Side-chain changes in a minibinder against an amidase domain-containing protein

The target is an amidase domain-containing protein from Candidatus Faecousia sp., possibly a single domain of it: MDFSRERAQAYAHRWAFGRNPEYLAFDRLGGDCTSFVSQCLLAGGAPEDPTPLWGWYYRSGNDKAPAWSGVEPFWRFFTRSDRKDGLRGVECGPEDLQPGDVIQLSFDGRRYAHCLLVVGTGRQILVCAHDEDSDFRPLSTYERQKTRFLHWMLPSSSALPSASGE

The starting design is a helical minibinder of 87 residues: SEIDATVEAFAGMSPEEKAAKLEEYREQIAERSTEPLAALPPEERREVRRLQRLAWAVWLLLHAGSSPESQREAREEAREALREAEQ

Structure prediction before any mutation:
């Protein structure tokens, strides 16, 4: 699996203030934030998992995994320790974030309700998101009670696996 | 046009110069984003949006492949980003 942080970011910037017509816009159906991030990851090369209920996929607005558009199912899918294939992540601290990683926010301190794509680090963490549509937005401008950070476990996109185990 | 000139100026930068320019825009965006974009006065909101689109244009050119086709595509996309800034 060959995930590109650069392609995920390119998708995020391209669609930060729009809606890709190939996907249902969930803005009036509970929010578009997680579906947007899922689209970014797919554009980066994350393979879908078509497993009903427990996978991560999108076929249509009425045929998608809960993890595609739901904040908590997304987190559970990508952090499952028993997955061996596809894009996998671990919870990390903010110092470990890289562009293309994911942030989730809780506004009430009880449940996570927002999903953001990292597009910058360094002095400040910058994100792209839907609802509210944001591009290069500082994380510090969000009112939130809790934050969690998801770091992708794959090598950088410039380090191609050349079958060193041959 | 001014958009064309801006894109060509960015494209002419070295990778190191592009990265530095991108960081400058990111810092300017952060300095002006003390509140959510929708809460800023209209003129400030427009300036932040302009900076966001400049940053994206530089980002596109920094990450473009070295082939002539990749460079042409990145220039086209960067021009489109900057056209949206003029609205």

The site has two adjoining parts. Target E6, Q9, A10, H13 and R14 lie on a helix, followed by F17 in a loop, and face binder helix 3. Target V119, L126 and S134 to P138 lie in strands and mainly meet binder helix 2 and the loop after it. Both binder helices reach target F136, which starts out surrounded by binder L22, R26, I29 and A55.

All structures and outcomes here come from computation, and none has been measured in an experiment. Each candidate is made from the best design so far, the incumbent, and compared with it. Changes always refer to binder residues.

1. E27->Y in helix 2 with W59->T in helix 3 makes predicted binding much weaker than in the starting design. Binder E27 forms a salt bridge with target R123, while binder W59 lies against target E6, Q9 and A10 and hydrogen-bonds to Q9. Tyrosine lacks the charge and threonine is far smaller than tryptophan, so either loss could matter. The candidate cannot be placed reliably on the target.

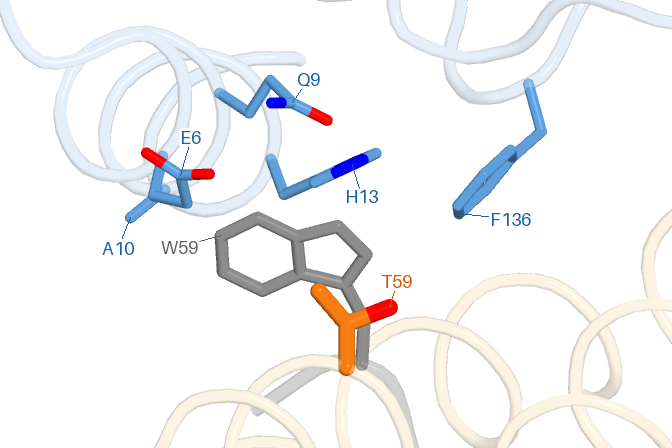
Binder W59->T beside target E6, Q9, A10, H13 and F136, with the old side chain gray, the new one orange and target residues blue. Throughout, dashed lines are the polar contacts of just the one model drawn; the text counts only contacts that most of the models share.

2. A55->S in helix 3 with A78->V in helix 4 ranks far worse. Binder A55 rests on target F136, where a hydroxyl may be less welcome than a plain methyl. Binder A78 has no consistent target contact, though a branched valine could strain its helix. The new binding geometry is uncertain, and the two effects cannot be separated.

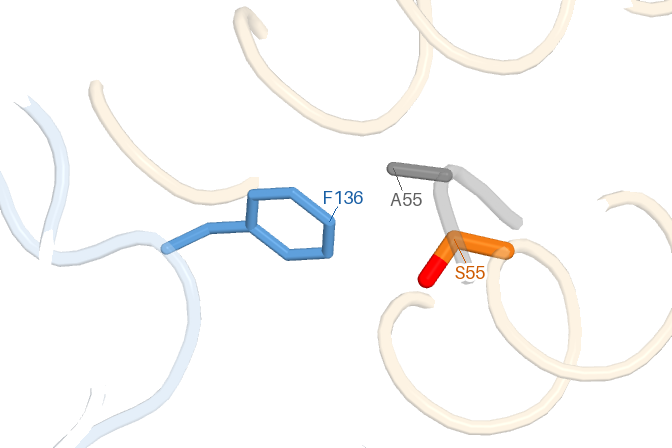
Binder A55->S beside target F136.

3. I29->E in helix 2 with Q52->I in helix 3 is predicted to be strongly deleterious. In the incumbent, binder I29 touches target F136, and binder Q52 lies against target F17 and D135, hydrogen-bonding to the D135 backbone. No dependable model of the new complex emerges, but glutamate would put a charge beside a nonpolar ring, and an isoleucine side chain cannot hydrogen-bond.

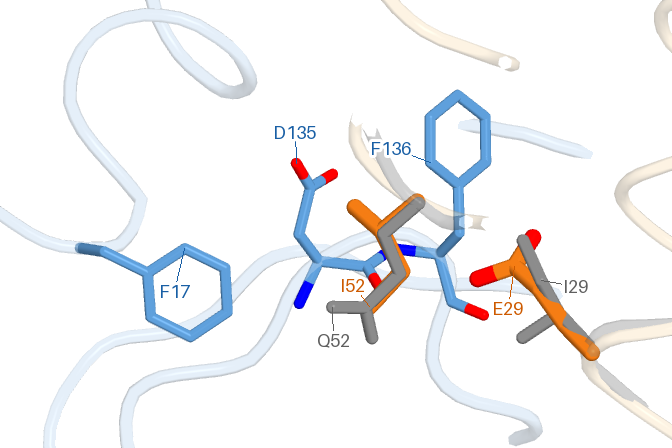
Binder Q52->I and I29->E, laid onto the earlier design's pose, with target F17, D135 and F136.

4. With L22->F and A30->L, both in helix 2, the candidate badly underperforms in silico. Binder L22 contacts target F136, and binder A30 only grazes target Q124 and P138. Both replacements are larger and may crowd the helix away from the target strands, although the modelled complex is too uncertain to show this.

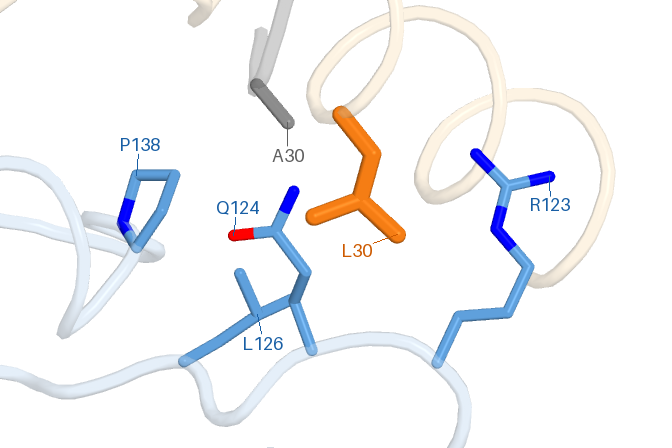
Binder A30->L with target R123, Q124, L126 and P138.

5. W56->F in helix 3 makes predicted binding much stronger, and this candidate becomes the incumbent. The tryptophan lies against target H13 and R14. Phenylalanine keeps both contacts and adds target A10. As the only change, it accounts for the gain, plausibly because a compact aromatic ring seats more closely on the target helix than the wider indole does.

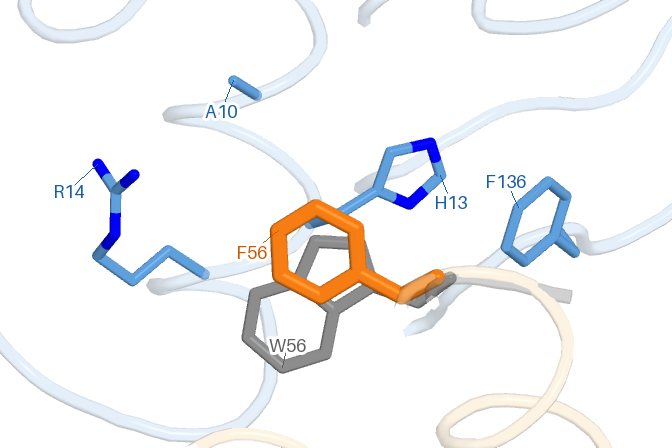
Binder W56->F with target A10, H13, R14 and F136.

6. E27->Y with Q52->K sharply reduces predicted binding. Tyrosine gives up the salt bridge to target R123, and a longer, positively charged lysine replaces the amide that fits against target F17 and bonds to the D135 backbone. The candidate's placement is unresolved, so nothing shows whether lysine can pair with that aspartate.

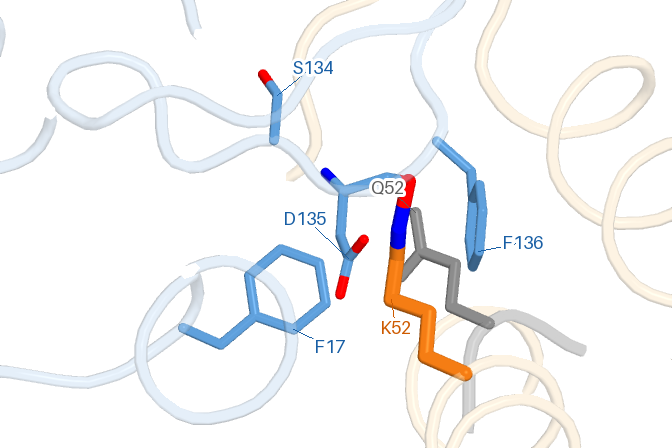
Binder Q52->K with target F17, S134, D135 and F136.

7. R49->K with F56->L, both in helix 3, ranks far below the incumbent. Binder R49 leans on target F17, and binder F56 covers target A10, H13 and R14. The changes preserve charge and hydrophobicity respectively, but each removes a flat group, which suggests that shape matters. The new contacts cannot be assigned with confidence.

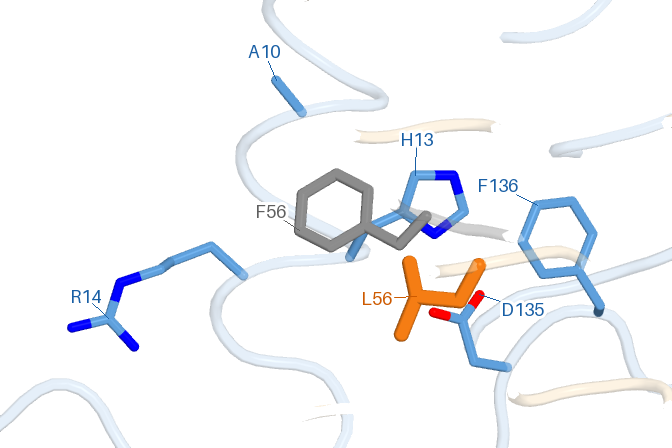
Binder F56->L with target A10, H13, R14, D135 and F136.

8. For F56->M with W59->M, predicted binding is far weaker. The two binder rings sit about a turn apart and together cover target E6, Q9, A10, H13 and R14. Methionine is hydrophobic but flexible, and probably substitutes poorly for a rigid aromatic face at one or both positions. The candidate has no well-defined position on the target.

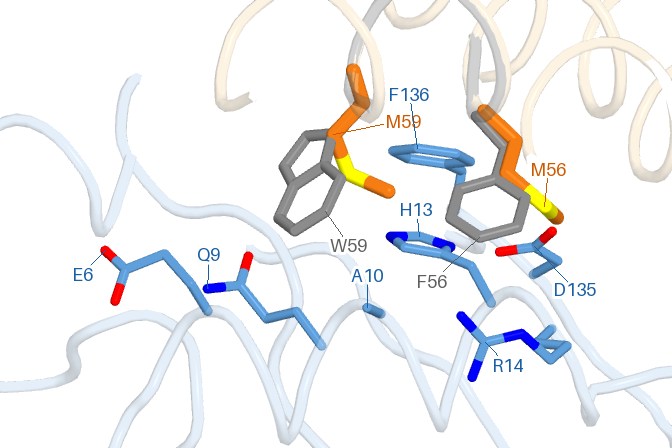
Binder W59->M and F56->M, laid onto the earlier design's pose, with target E6, Q9, A10, H13, R14, D135 and F136.

9. L37->Y in the loop with Q52->Y is predicted to be highly deleterious. Binder L37 and Q52 both touch target F17, so two bulky tyrosines may overfill the space around it. The glutamine that bonds to the target D135 backbone is also gone. The modelled arrangement is too doubtful to decide between these explanations.

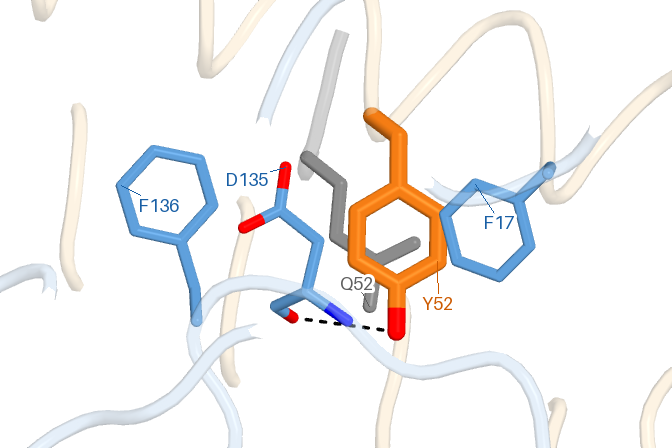
Binder Q52->Y with target F17, D135 and F136.

10. Q52->Y alone ranks far worse. The tyrosine still touches target F17 but loses both the contact and the hydrogen bond with target D135. Elsewhere, binder R26 loses its bond to the target V119 backbone, binder W59 gains contact with target H13, and binder R53 comes close to the like-charged target R14. This change is enough for a large predicted loss, probably through the missing D135 anchor and the accompanying shifts.

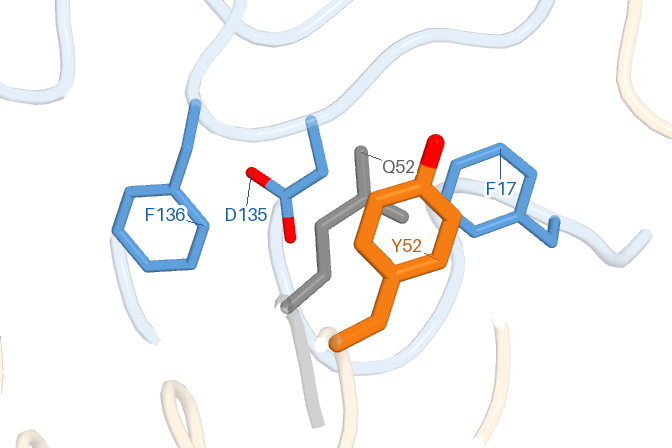
The single binder change Q52->Y with target F17, D135 and F136.

11. S33->N in the loop with R53->M in helix 3 underperforms in silico by a wide margin. Binder S33 brushes target P138 and T141, and asparagine adds only a faint contact with target R137. Binder R53 skims target H13 and F17, whereas methionine settles against F17. These contacts do not explain the drop.

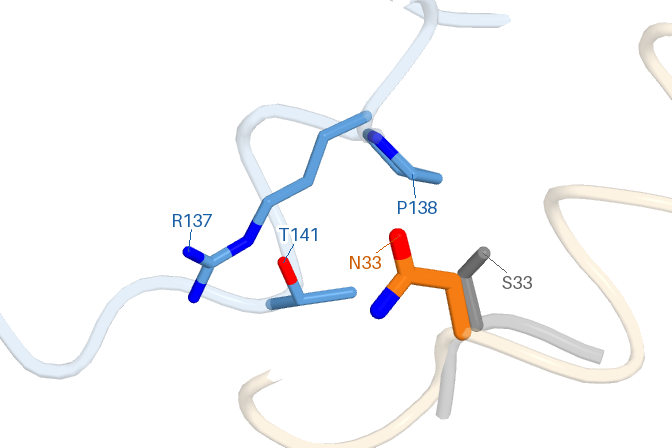
Binder S33->N with target R137, P138 and T141.

12. With R26->E in helix 2 and W59->F, predicted binding is improved, and both changes join F56 in the new incumbent. Glutamate keeps the arginine's contacts with target L126 and F136 but loses its hydrogen bonds to target V119 and E166. Phenylalanine covers target E6, Q9 and A10 as tryptophan does. Binder E27 also gains close contact with target R123, and binder Q52 with target F136. The lost bonds and the larger ring appear dispensable here, though neither change can be credited alone.

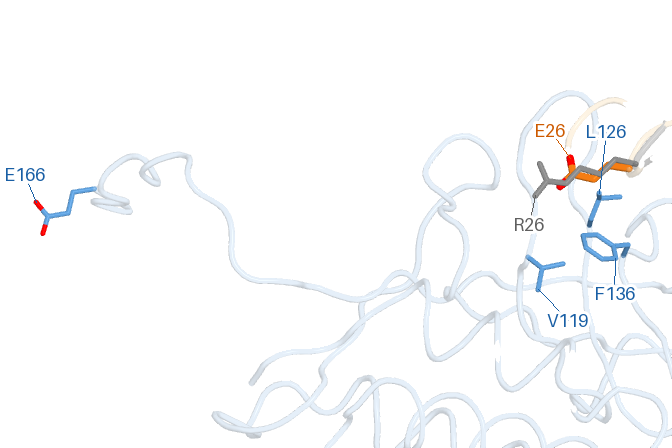
Binder R26->E with target V119, L126, F136 and E166.

13. L22->D greatly reduces predicted binding. Leucine touches target F136, whereas aspartate makes no lasting target contact, and binder Q52 also loses touch with target F17. A short, charged side chain probably disrupts the nonpolar cluster around target F136, with effects that reach the neighbouring binder helix.

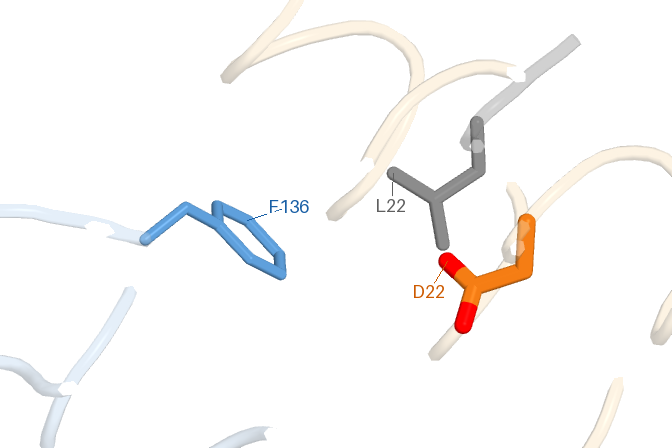
Binder L22->D beside target F136.

14. S33->M with Q52->H outperforms the incumbent in silico and replaces it. Where serine only skims target P138 and T141, the longer methionine lies against target S134 and R137. Histidine keeps the glutamine's contacts with target F17, D135 and F136, hydrogen-bonds to D135 and adds target H13, so it seems to supply both a ring face and a polar anchor. Binder A30 gains contact with target P138 and binder P36 with target R137, while binder L37 forms a backbone-to-backbone hydrogen bond with target D133. In exchange, binder L22 leaves target F136, binder E26 leaves target L126, and binder E77 loses a salt bridge to target R14. Either change, or both, may drive the gain.

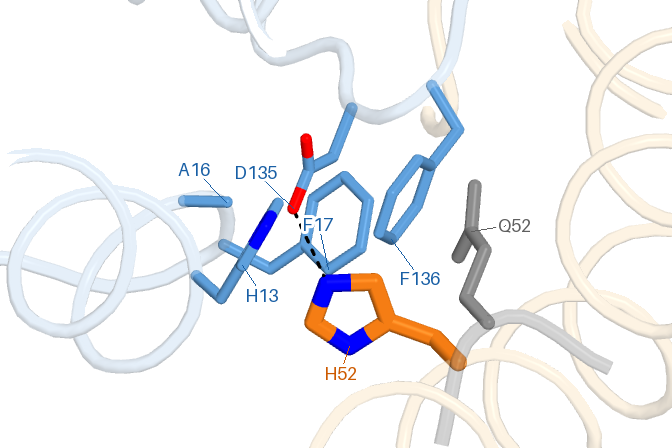
Binder Q52->H with target H13, A16, F17, D135 and F136.

15. R49->E with H52->Y gives much weaker predicted binding. Binder R49 rests on target F17, but glutamate finds no stable partner. Tyrosine keeps target H13 and F17 and bonds to the H13 backbone, yet loses target D135 and F136. Binder M33 gains contact with target F17. As in candidate 10, tyrosine fails to hold D135, a likely cost, although the loss of arginine may contribute.

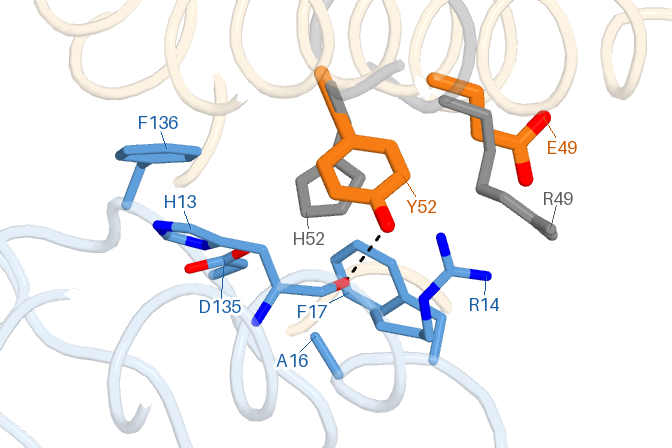
Binder H52->Y and R49->E with target H13, R14, A16, F17, D135 and F136.

16. P36->D in the loop with E86->R in helix 4 is predicted to be about neutral, so the incumbent stays. Proline touches target E132 and R137, and aspartate retains only E132. Binder position 86 has no persistent target contact with either side chain. The proline's contact with R137 therefore appears to matter little, unless the two changes offset each other.

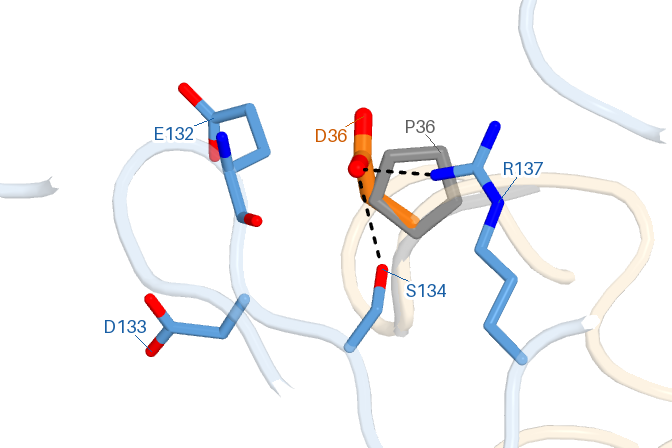
Binder P36->D with target E132, D133, S134 and R137.

17. E27->G with L37->V leaves predicted binding essentially unchanged, and neither change is kept. In this incumbent binder E27 only just reaches target R123, so glycine has little contact to lose. Valine preserves the leucine's contact with target F17 and its backbone hydrogen bond to target D133, and also nestles against D133. A main-chain bond needs no particular side chain, which may explain the tolerance.

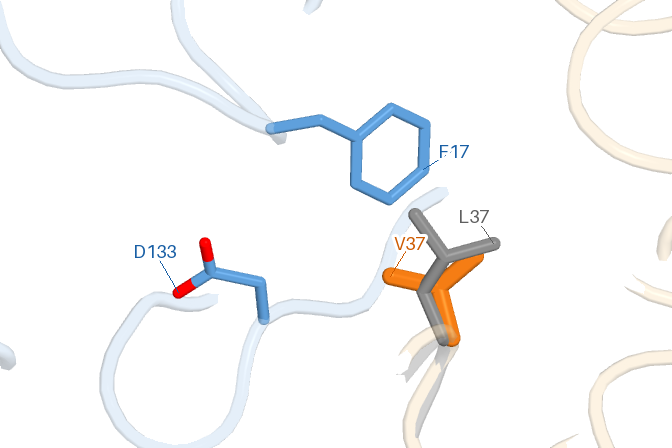
Binder L37->V with target F17 and D133.

Candidate 14 is the best design overall and ranks far better than the start. It carries R26->E, S33->M, Q52->H, W56->F and W59->F, and its interface is predicted with confidence.

Its sequence is: SEIDATVEAFAGMSPEEKAAKLEEYEEQIAERMTEPLAALPPEERREVRRLHRLAFAVFLLLHAGSSPESQREAREEAREALREAEQ

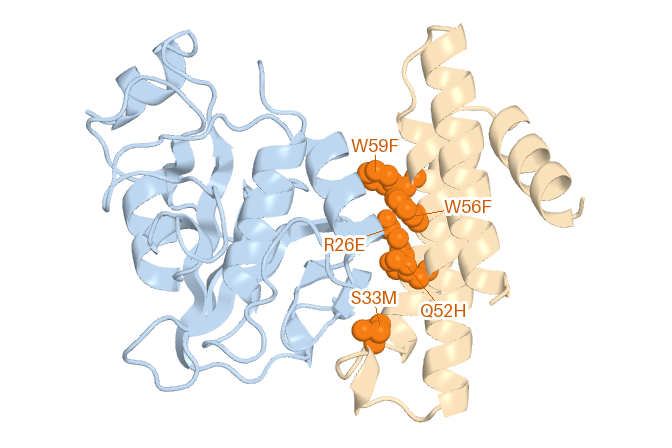
The whole final complex, with the target pale blue, the binder pale orange and the side chains that differ from the start as orange spheres.

Along the target helix from E6 to R14, the predictions favor compact aromatic rings at binder positions 56 and 59. Phenylalanine at 56 is the only gain traced to a single change. At binder position 52 they favor a medium-sized polar side chain, histidine or glutamine, that lies against target F17 while hydrogen-bonding to target D135. Binder R49 and an aliphatic residue at 37, leucine or valine, complete the surroundings of F17.

On the strand side, the favored design covers target F136 with binder I29, A55 and the side chain of E26, and keeps L22 nonpolar. A small binder A30 meets target P138, binder M33 reaches target S134 and R137, and the loop backbone bonds to target D133. Binder positions 27, 36 and 86 appear tolerant in this design.

The clearest things to avoid, by prediction, are tyrosine at binder position 52 and aspartate at 22. Paired changes also argue, less directly, against non-aromatic residues at 56 and 59, polar residues at 29 and 55, extra bulk at 22 and 30, and replacing the arginine at 49.